The target was a BLUF domain-containing protein from Paracoccus, a member of a family of flavin-based blue-light sensors, and the sequence used may cover just one domain. The site combined a helical surface with a neighboring run of loops and strands, presenting acidic, basic and aromatic side chains. The binder was a nanobody.

Target sequence: MTSDLADIEGLAYYLYRSAARPGLNGEDLQLILSSARRRNQSLGLTGCLHHEDGLFFQWLEGPADGLREVVALLEADERHQDLLVLDQGALQHRRFQDWRMRFSDRDRASLMDWFAGSDSSTVHRGDYVGGVVAFMMSVTV

Starting nanobody: EVQLVESGGGVVQPGGSLRLSCVASRINFKDRDMAWYRQTPGNQRDWLATIYDNGYTKYADSVKGRFTVSRDNAKNTVYLQMNSLRPEDTALYYCRDDDRLYWGQGTLVTVSS

Residues are numbered sequentially along each chain, without an antibody numbering scheme. Every structure and every verdict on binding here came from computation, not experiment.

In the starting model, the nanobody's CDR1 and CDR2 loops faced the target's stretch from W99 to R108. CDR3 lay against target R37 and its neighbors, and framework residue W47 rested on target E27 and Q30.

## Round 1: K58→S

The CDR2 mutation K58→S was strongly disfavored by the calculation. The lysine had formed salt bridges with target D105 and D107, and with serine there was no reliable pose. A short, neutral side chain could not replace that pairing, on which the starting arrangement apparently depended.

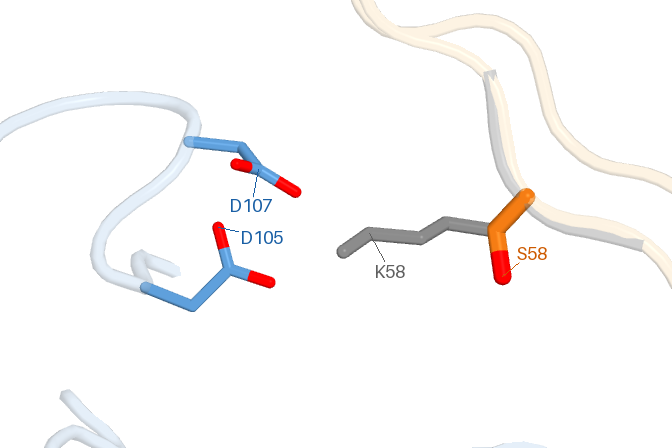
K58→S laid onto the earlier pose, with the old side chain gray, the new one orange, and target D105 and D107 blue. The close-ups each come from a single predicted structure, whose polar contacts are dashed; the discussion ignores those that don't recur across predictions.

## Round 2: D33→G

With D33→G in CDR1, predicted affinity fell steeply. The aspartate had paired with target R108, and the variant could not be placed with confidence. Glycine removed the charge and may also have loosened the loop. The starting design remained the current lead.

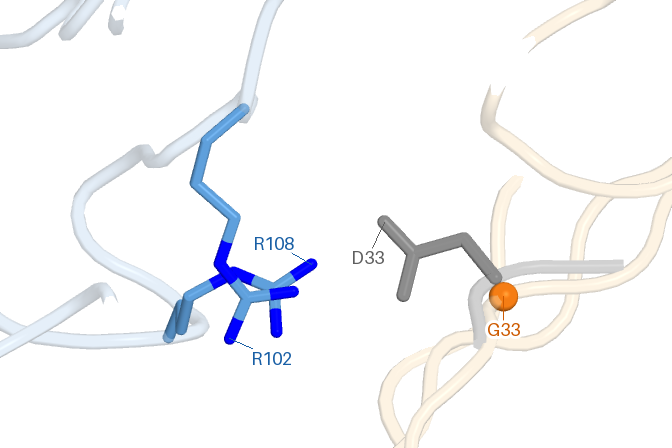
D33→G laid onto the earlier pose, near target R102 and R108.

## Round 3: Y56→K

Y56→K, in CDR2, made the modelled interaction stronger and became the current lead. The tyrosine had packed and hydrogen-bonded against target D107, whereas the lysine only grazed D107 and R108. Binder N54 gained a hydrogen bond to the backbone of target R108, while binder D33 lost its R108 salt bridge and W47 left the target helix. Positive charge near an acidic patch may have helped, but the contacts did not clearly explain the gain.

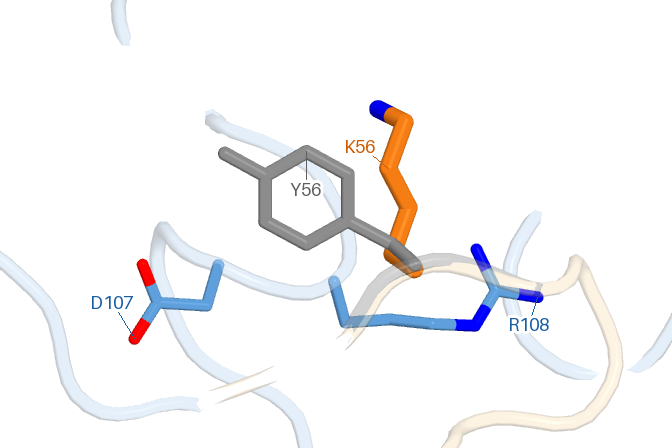
Y56→K near target D107 and R108, with the old binder laid onto the new pose.

## Round 4: D99→E

The CDR3 mutation D99→E was far inferior by the score. The aspartate had made a salt bridge with target R37, packed on target W99 and R100, and hydrogen-bonded to the backbone of target R100 and M101. Glutamate kept the charge yet gave no dependable pose, suggesting that one extra methylene put the carboxylate out of register.

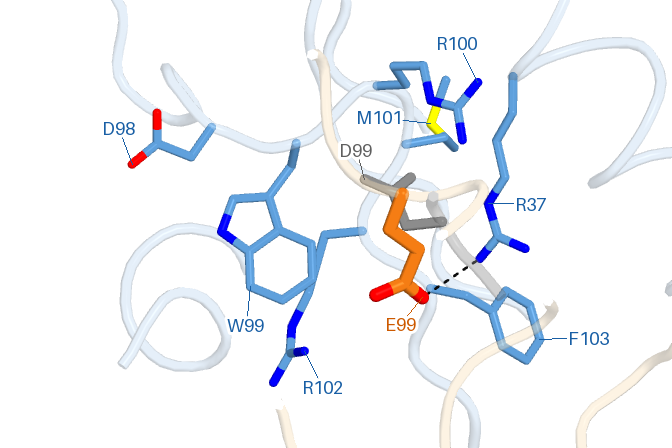
D99→E beside target R37, W99, R100 and M101.

## Round 5: Y52→E

Predicted affinity dropped sharply with Y52→E in CDR2. The tyrosine had hydrogen-bonded to target D105 and packed on D107 and R108, and without it no convincing complex emerged. Glutamate removed a broad ring and brought negative charge near the target's aspartates, and either could have hurt.

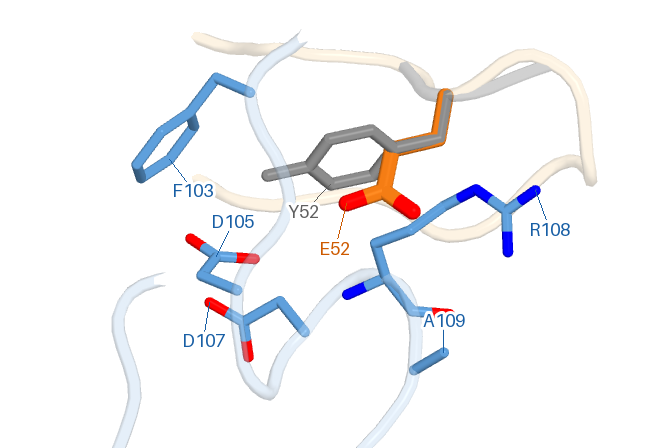
Y52→E laid onto the earlier pose, near target F103, D105, D107 and R108.

## Round 6: D99→L

The calculation heavily disfavored D99→L. Leucine branches like aspartate, but its side chain could neither pair with target R37 nor accept hydrogen bonds from the target backbone, and the pose became uncertain. Together with the glutamate result, this implied that both chemistry and length mattered here.

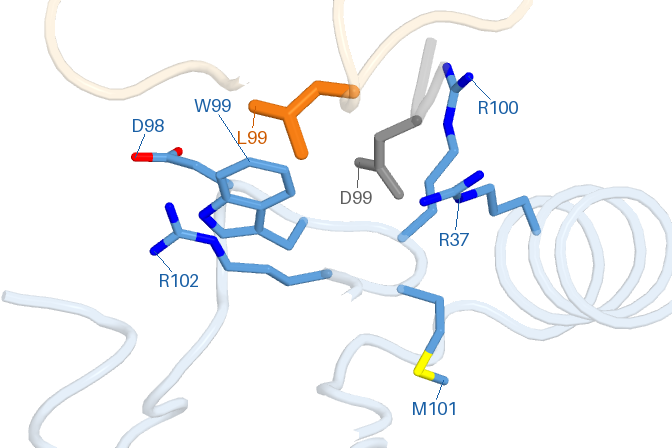
D99→L laid onto the earlier pose, near target R37, W99, R100 and M101.

## Round 7: D31→N/K58→N

With D31→N/K58→N, the modelled interaction got weaker. CDR1 position 31 only brushed target W99, before and after. At position 58, a salt bridge with target D105 gave way to a hydrogen bond with D107. Losing that charge pair was a plausible cost, though the two mutations were not separated.

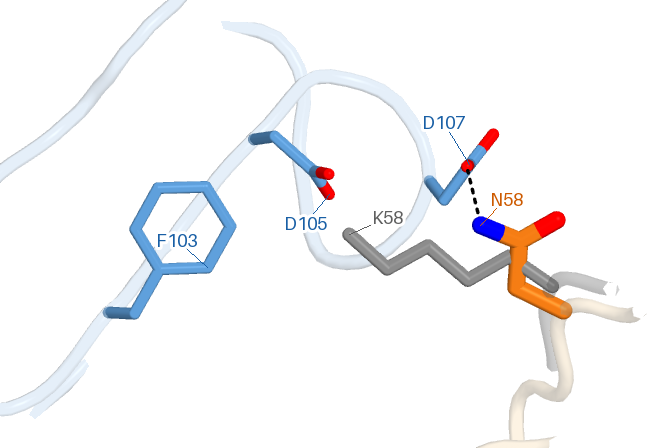
K58→N beside target F103, D105 and D107.

## Round 8: R32→N/K58→N

R32→N/K58→N was inferior to the current lead by the score. In CDR1, R32 had packed on target W99 and hydrogen-bonded to the backbone of target D98, while asparagine found no lasting partner. The pose shifted, taking N58 to target G26 and binder D33 from target R102 to R37. Binder Y52 lost its contacts with target D105 and D107. The new contacts apparently did not cover the losses, and neither mutation alone could be blamed.

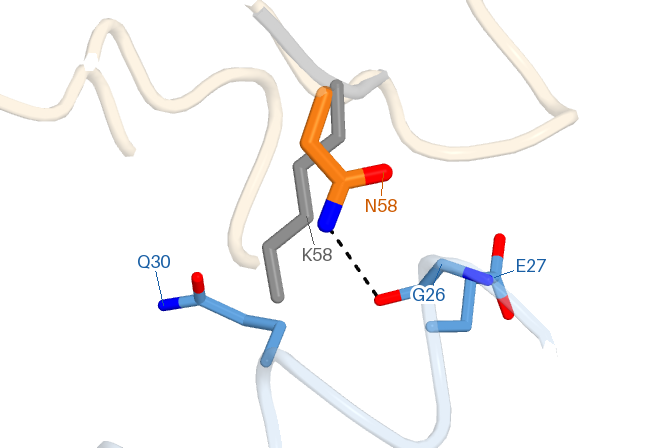
K58→N near target G26, E27 and Q30, with the old binder laid onto the new pose.

## Round 9: D31→N/N54→Y

Predicted affinity rose with D31→N/N54→Y, and both mutations entered the current lead. N31 now packed on target W99. In CDR2, N54 had touched only target R108, whereas tyrosine spread across F103, D107 and R108 and hydrogen-bonded to D105. A ring with a hydroxyl seemed well suited to this partly aromatic, partly charged surface, although the credit belonged to the pair.

The pose moved as well. Binder D33 exchanged target R102 for R37, W47 settled on target G26 and E27, and binder Y52 gave up its hydrogen bond to target D105.

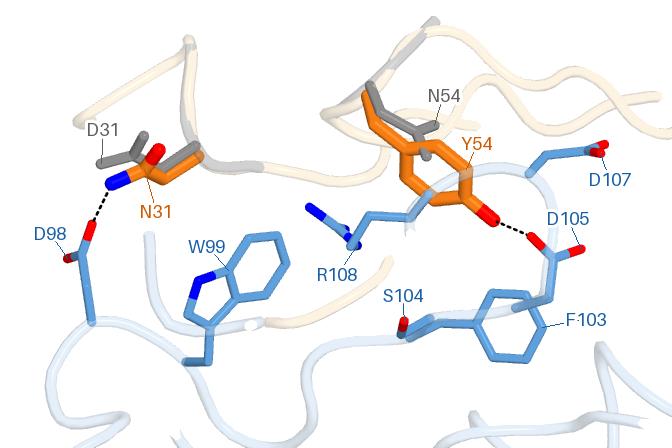
D31→N/N54→Y near target W99, F103, D105, D107 and R108, with the old binder laid onto the new pose.

## Round 10: R100→K

R100→K, in CDR3, left predicted affinity essentially unchanged and was not kept. Like arginine, lysine hydrogen-bonded to the backbone of target D98 and packed against the target's own, similarly charged R100. Binder D98 gained a salt bridge with target R37, without any net benefit.

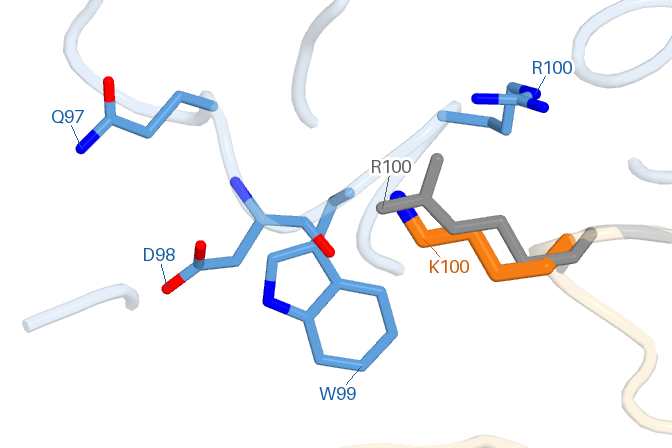
Binder R100→K beside target Q97, D98, W99 and R100.

## Round 11: D98→Y/R100→Y

The CDR3 pair D98→Y/R100→Y was strongly disfavored by the calculation. Binder D98 had hydrogen-bonded to target Q30 and, through its backbone, to R37, while binder R100 had reached the backbone of target D98. The variant had no credible pose. The bulky rings may have crowded the loop, but their effects could not be separated.

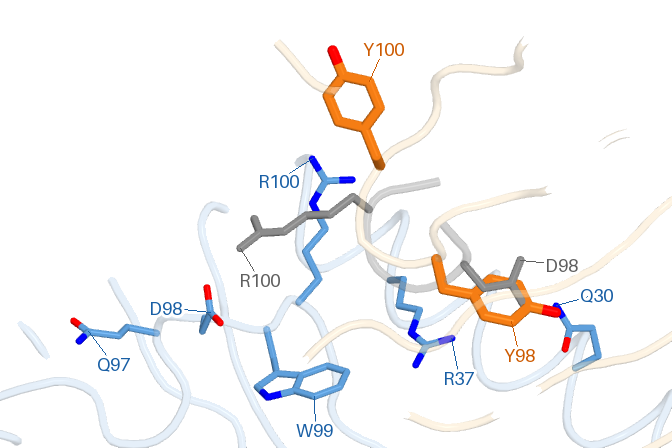
Binder D98→Y/R100→Y laid onto the earlier pose, near target Q30, R37 and Q97 through R100.

## Round 12: N31→L/L101→F

N31→L/L101→F made the modelled interaction much weaker. L31 still packed on target W99, and F101 in CDR3 kept the leucine's contacts with target R37 and R38 while adding Q41. Elsewhere, binder W47 lost a hydrogen bond to target Q30, and binder D53 stopped packing on W99. These modest changes did not readily account for so large a drop.

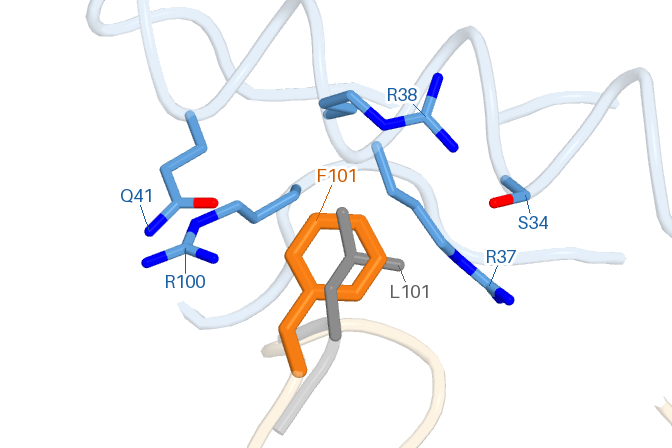
L101→F beside target R37, R38 and Q41.

## Round 13: Y54→H

With Y54→H, predicted affinity fell a long way. Histidine held only target R108, much as the original asparagine had, giving up F103, D105 and D107. Binder D33 swung from target R37 back to R108, and W47 left target G26. This single mutation suggested that tyrosine's size and hydroxyl helped support the pose adopted in round 9.

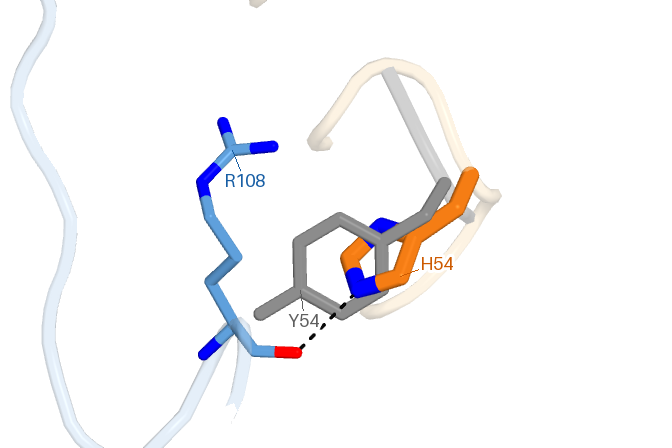
Y54→H beside target R108, with the old binder laid onto the new pose.

## Round 14: D53→T/Y54→K

By the score, D53→T/Y54→K was far inferior. In CDR2, D53 had formed salt bridges with target R102 and R108, whereas threonine managed only a hydrogen bond to R108. K54 abandoned the tyrosine's patch and merely skimmed target V141. Since replacing Y54 alone had already been costly, the share due to D53→T remained unknown.

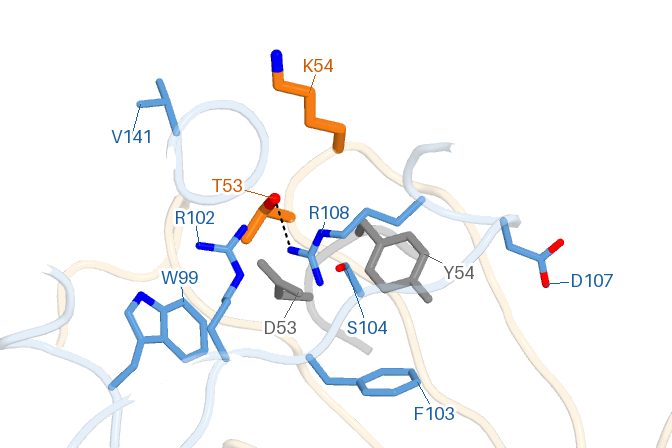
D53→T/Y54→K near target R102, F103, D107, R108 and V141.

## Round 15: Y52→I

The modelled interaction weakened greatly with Y52→I. In the current lead, this tyrosine packed on target L33 and F103. Isoleucine was hydrophobic enough for such neighbors, yet yielded no trustworthy pose. As glutamate had also fared badly, the ring's shape and reach probably mattered.

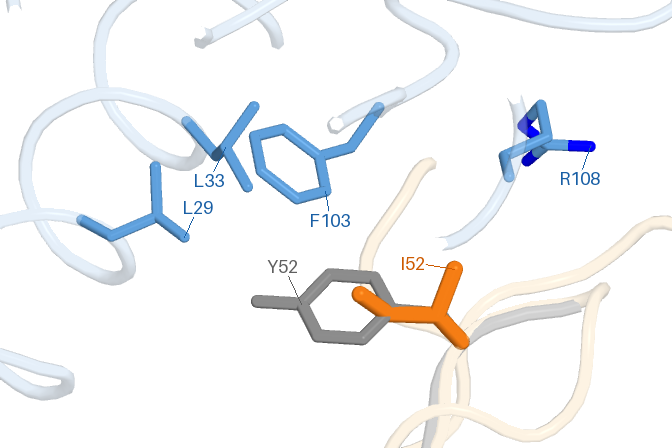
Y52→I laid onto the earlier pose, near target L29, L33 and F103.

## Round 16: K58→N

On its own, K58→N was favored by the calculation and became the current lead. Since the round 9 shift, the lysine had been away from the target's aspartates, scarcely touching G26 and L29. Asparagine packed on target G26 and hydrogen-bonded to its backbone. Binder N31 and D61 gained backbone hydrogen bonds to target W99 and E27, respectively, though W47 lost some contact.

In rounds 7 and 8, this mutation had come with other changes and had cost a salt bridge. Here there was none to lose, which probably let a compact amide pay off.

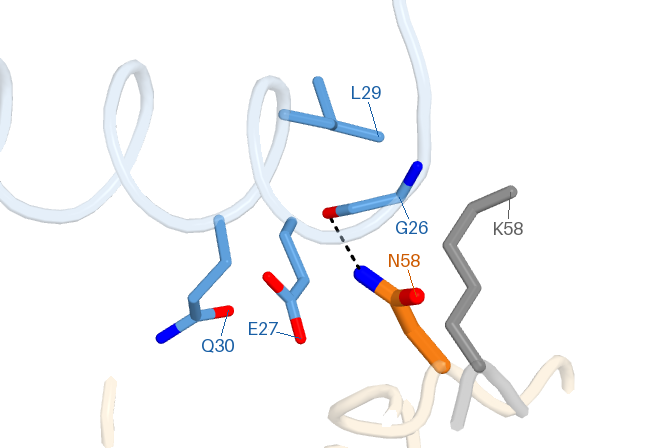
K58→N beside target G26, E27, L29 and Q30.

## Round 17: R100→F

The calculation was about neutral on R100→F, so arginine stayed. Phenylalanine exchanged hydrogen bonds to the backbone of target Q97 and D98 for packing on target D98 and W99, and removed the like-charge pairing with target R100. Gains and losses appeared to cancel. Tolerance of this ring also pointed toward D98→Y as the likelier problem in round 11.

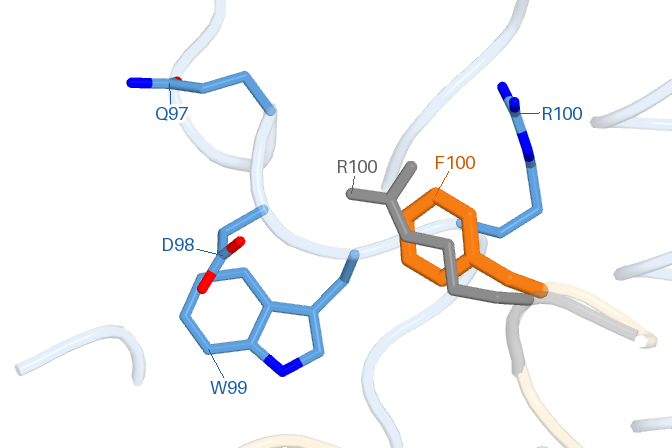
Binder R100→F beside target Q97, D98, W99 and R100.

## Round 18: D98→Y/D99→E

D98→Y/D99→E sent predicted affinity sharply down. Both binder aspartates had formed salt bridges with target R37, with D98 also bonding to target Q30 and D99 to the target backbone. No well-defined pose remained. D99→E had been very damaging by itself earlier, so this round could not establish the cost of D98→Y.

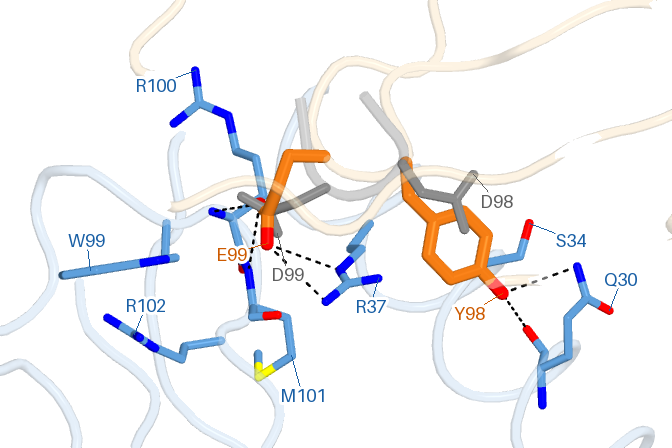
Binder D98→Y/D99→E near target Q30, R37, W99, R100 and M101.

## What the target wants

The best design was the lead from round 16, carrying D31→N/N54→Y/Y56→K/K58→N. It was far superior to the start by the score, with a confidently modelled interface.

Final nanobody: EVQLVESGGGVVQPGGSLRLSCVASRINFKNRDMAWYRQTPGNQRDWLATIYDYGKTNYADSVKGRFTVSRDNAKNTVYLQMNSLRPEDTALYYCRDDDRLYWGQGTLVTVSS

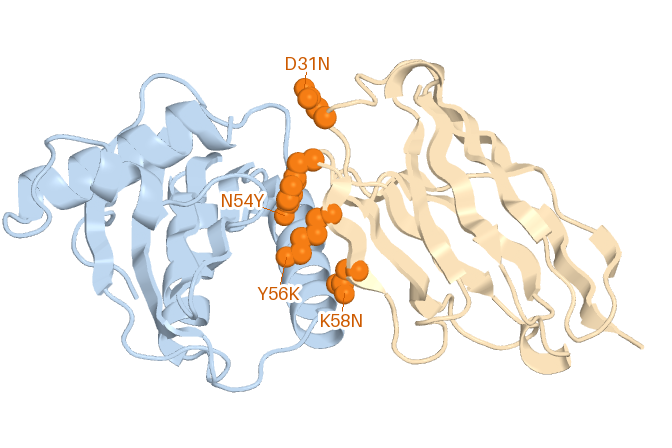
The final complex, with the target pale blue, the binder pale orange, and side chains that differ from the start as orange spheres.

The predictions favored acidic side chains facing the target's arginines. Binder D33, D98 and D99 gathered around target R37, while binder D53 paired with target R102 and R108. The evidence was clearest at position 99, where a short carboxylate also reached the target backbone.

In CDR2, they favored tyrosine at 52 against target F103, and tyrosine at 54 across target D105, D107 and R108. Lysine suited position 56, and in the final model it formed salt bridges with those same aspartates. Position 58 depended on the pose, preferring lysine when it faced the acidic pair and asparagine once it faced target G26. Binder N31 on target W99, W47 on target E27 and Q30, and L101 on target R37, R38 and Q41 added packing, though none was tested alone. Binder position 100 tolerated arginine, lysine or phenylalanine.

The predictions argued against lengthening or neutralizing binder D99, stripping D33 to glycine, replacing either of those tyrosines, or removing a charge that was still engaged in a salt bridge.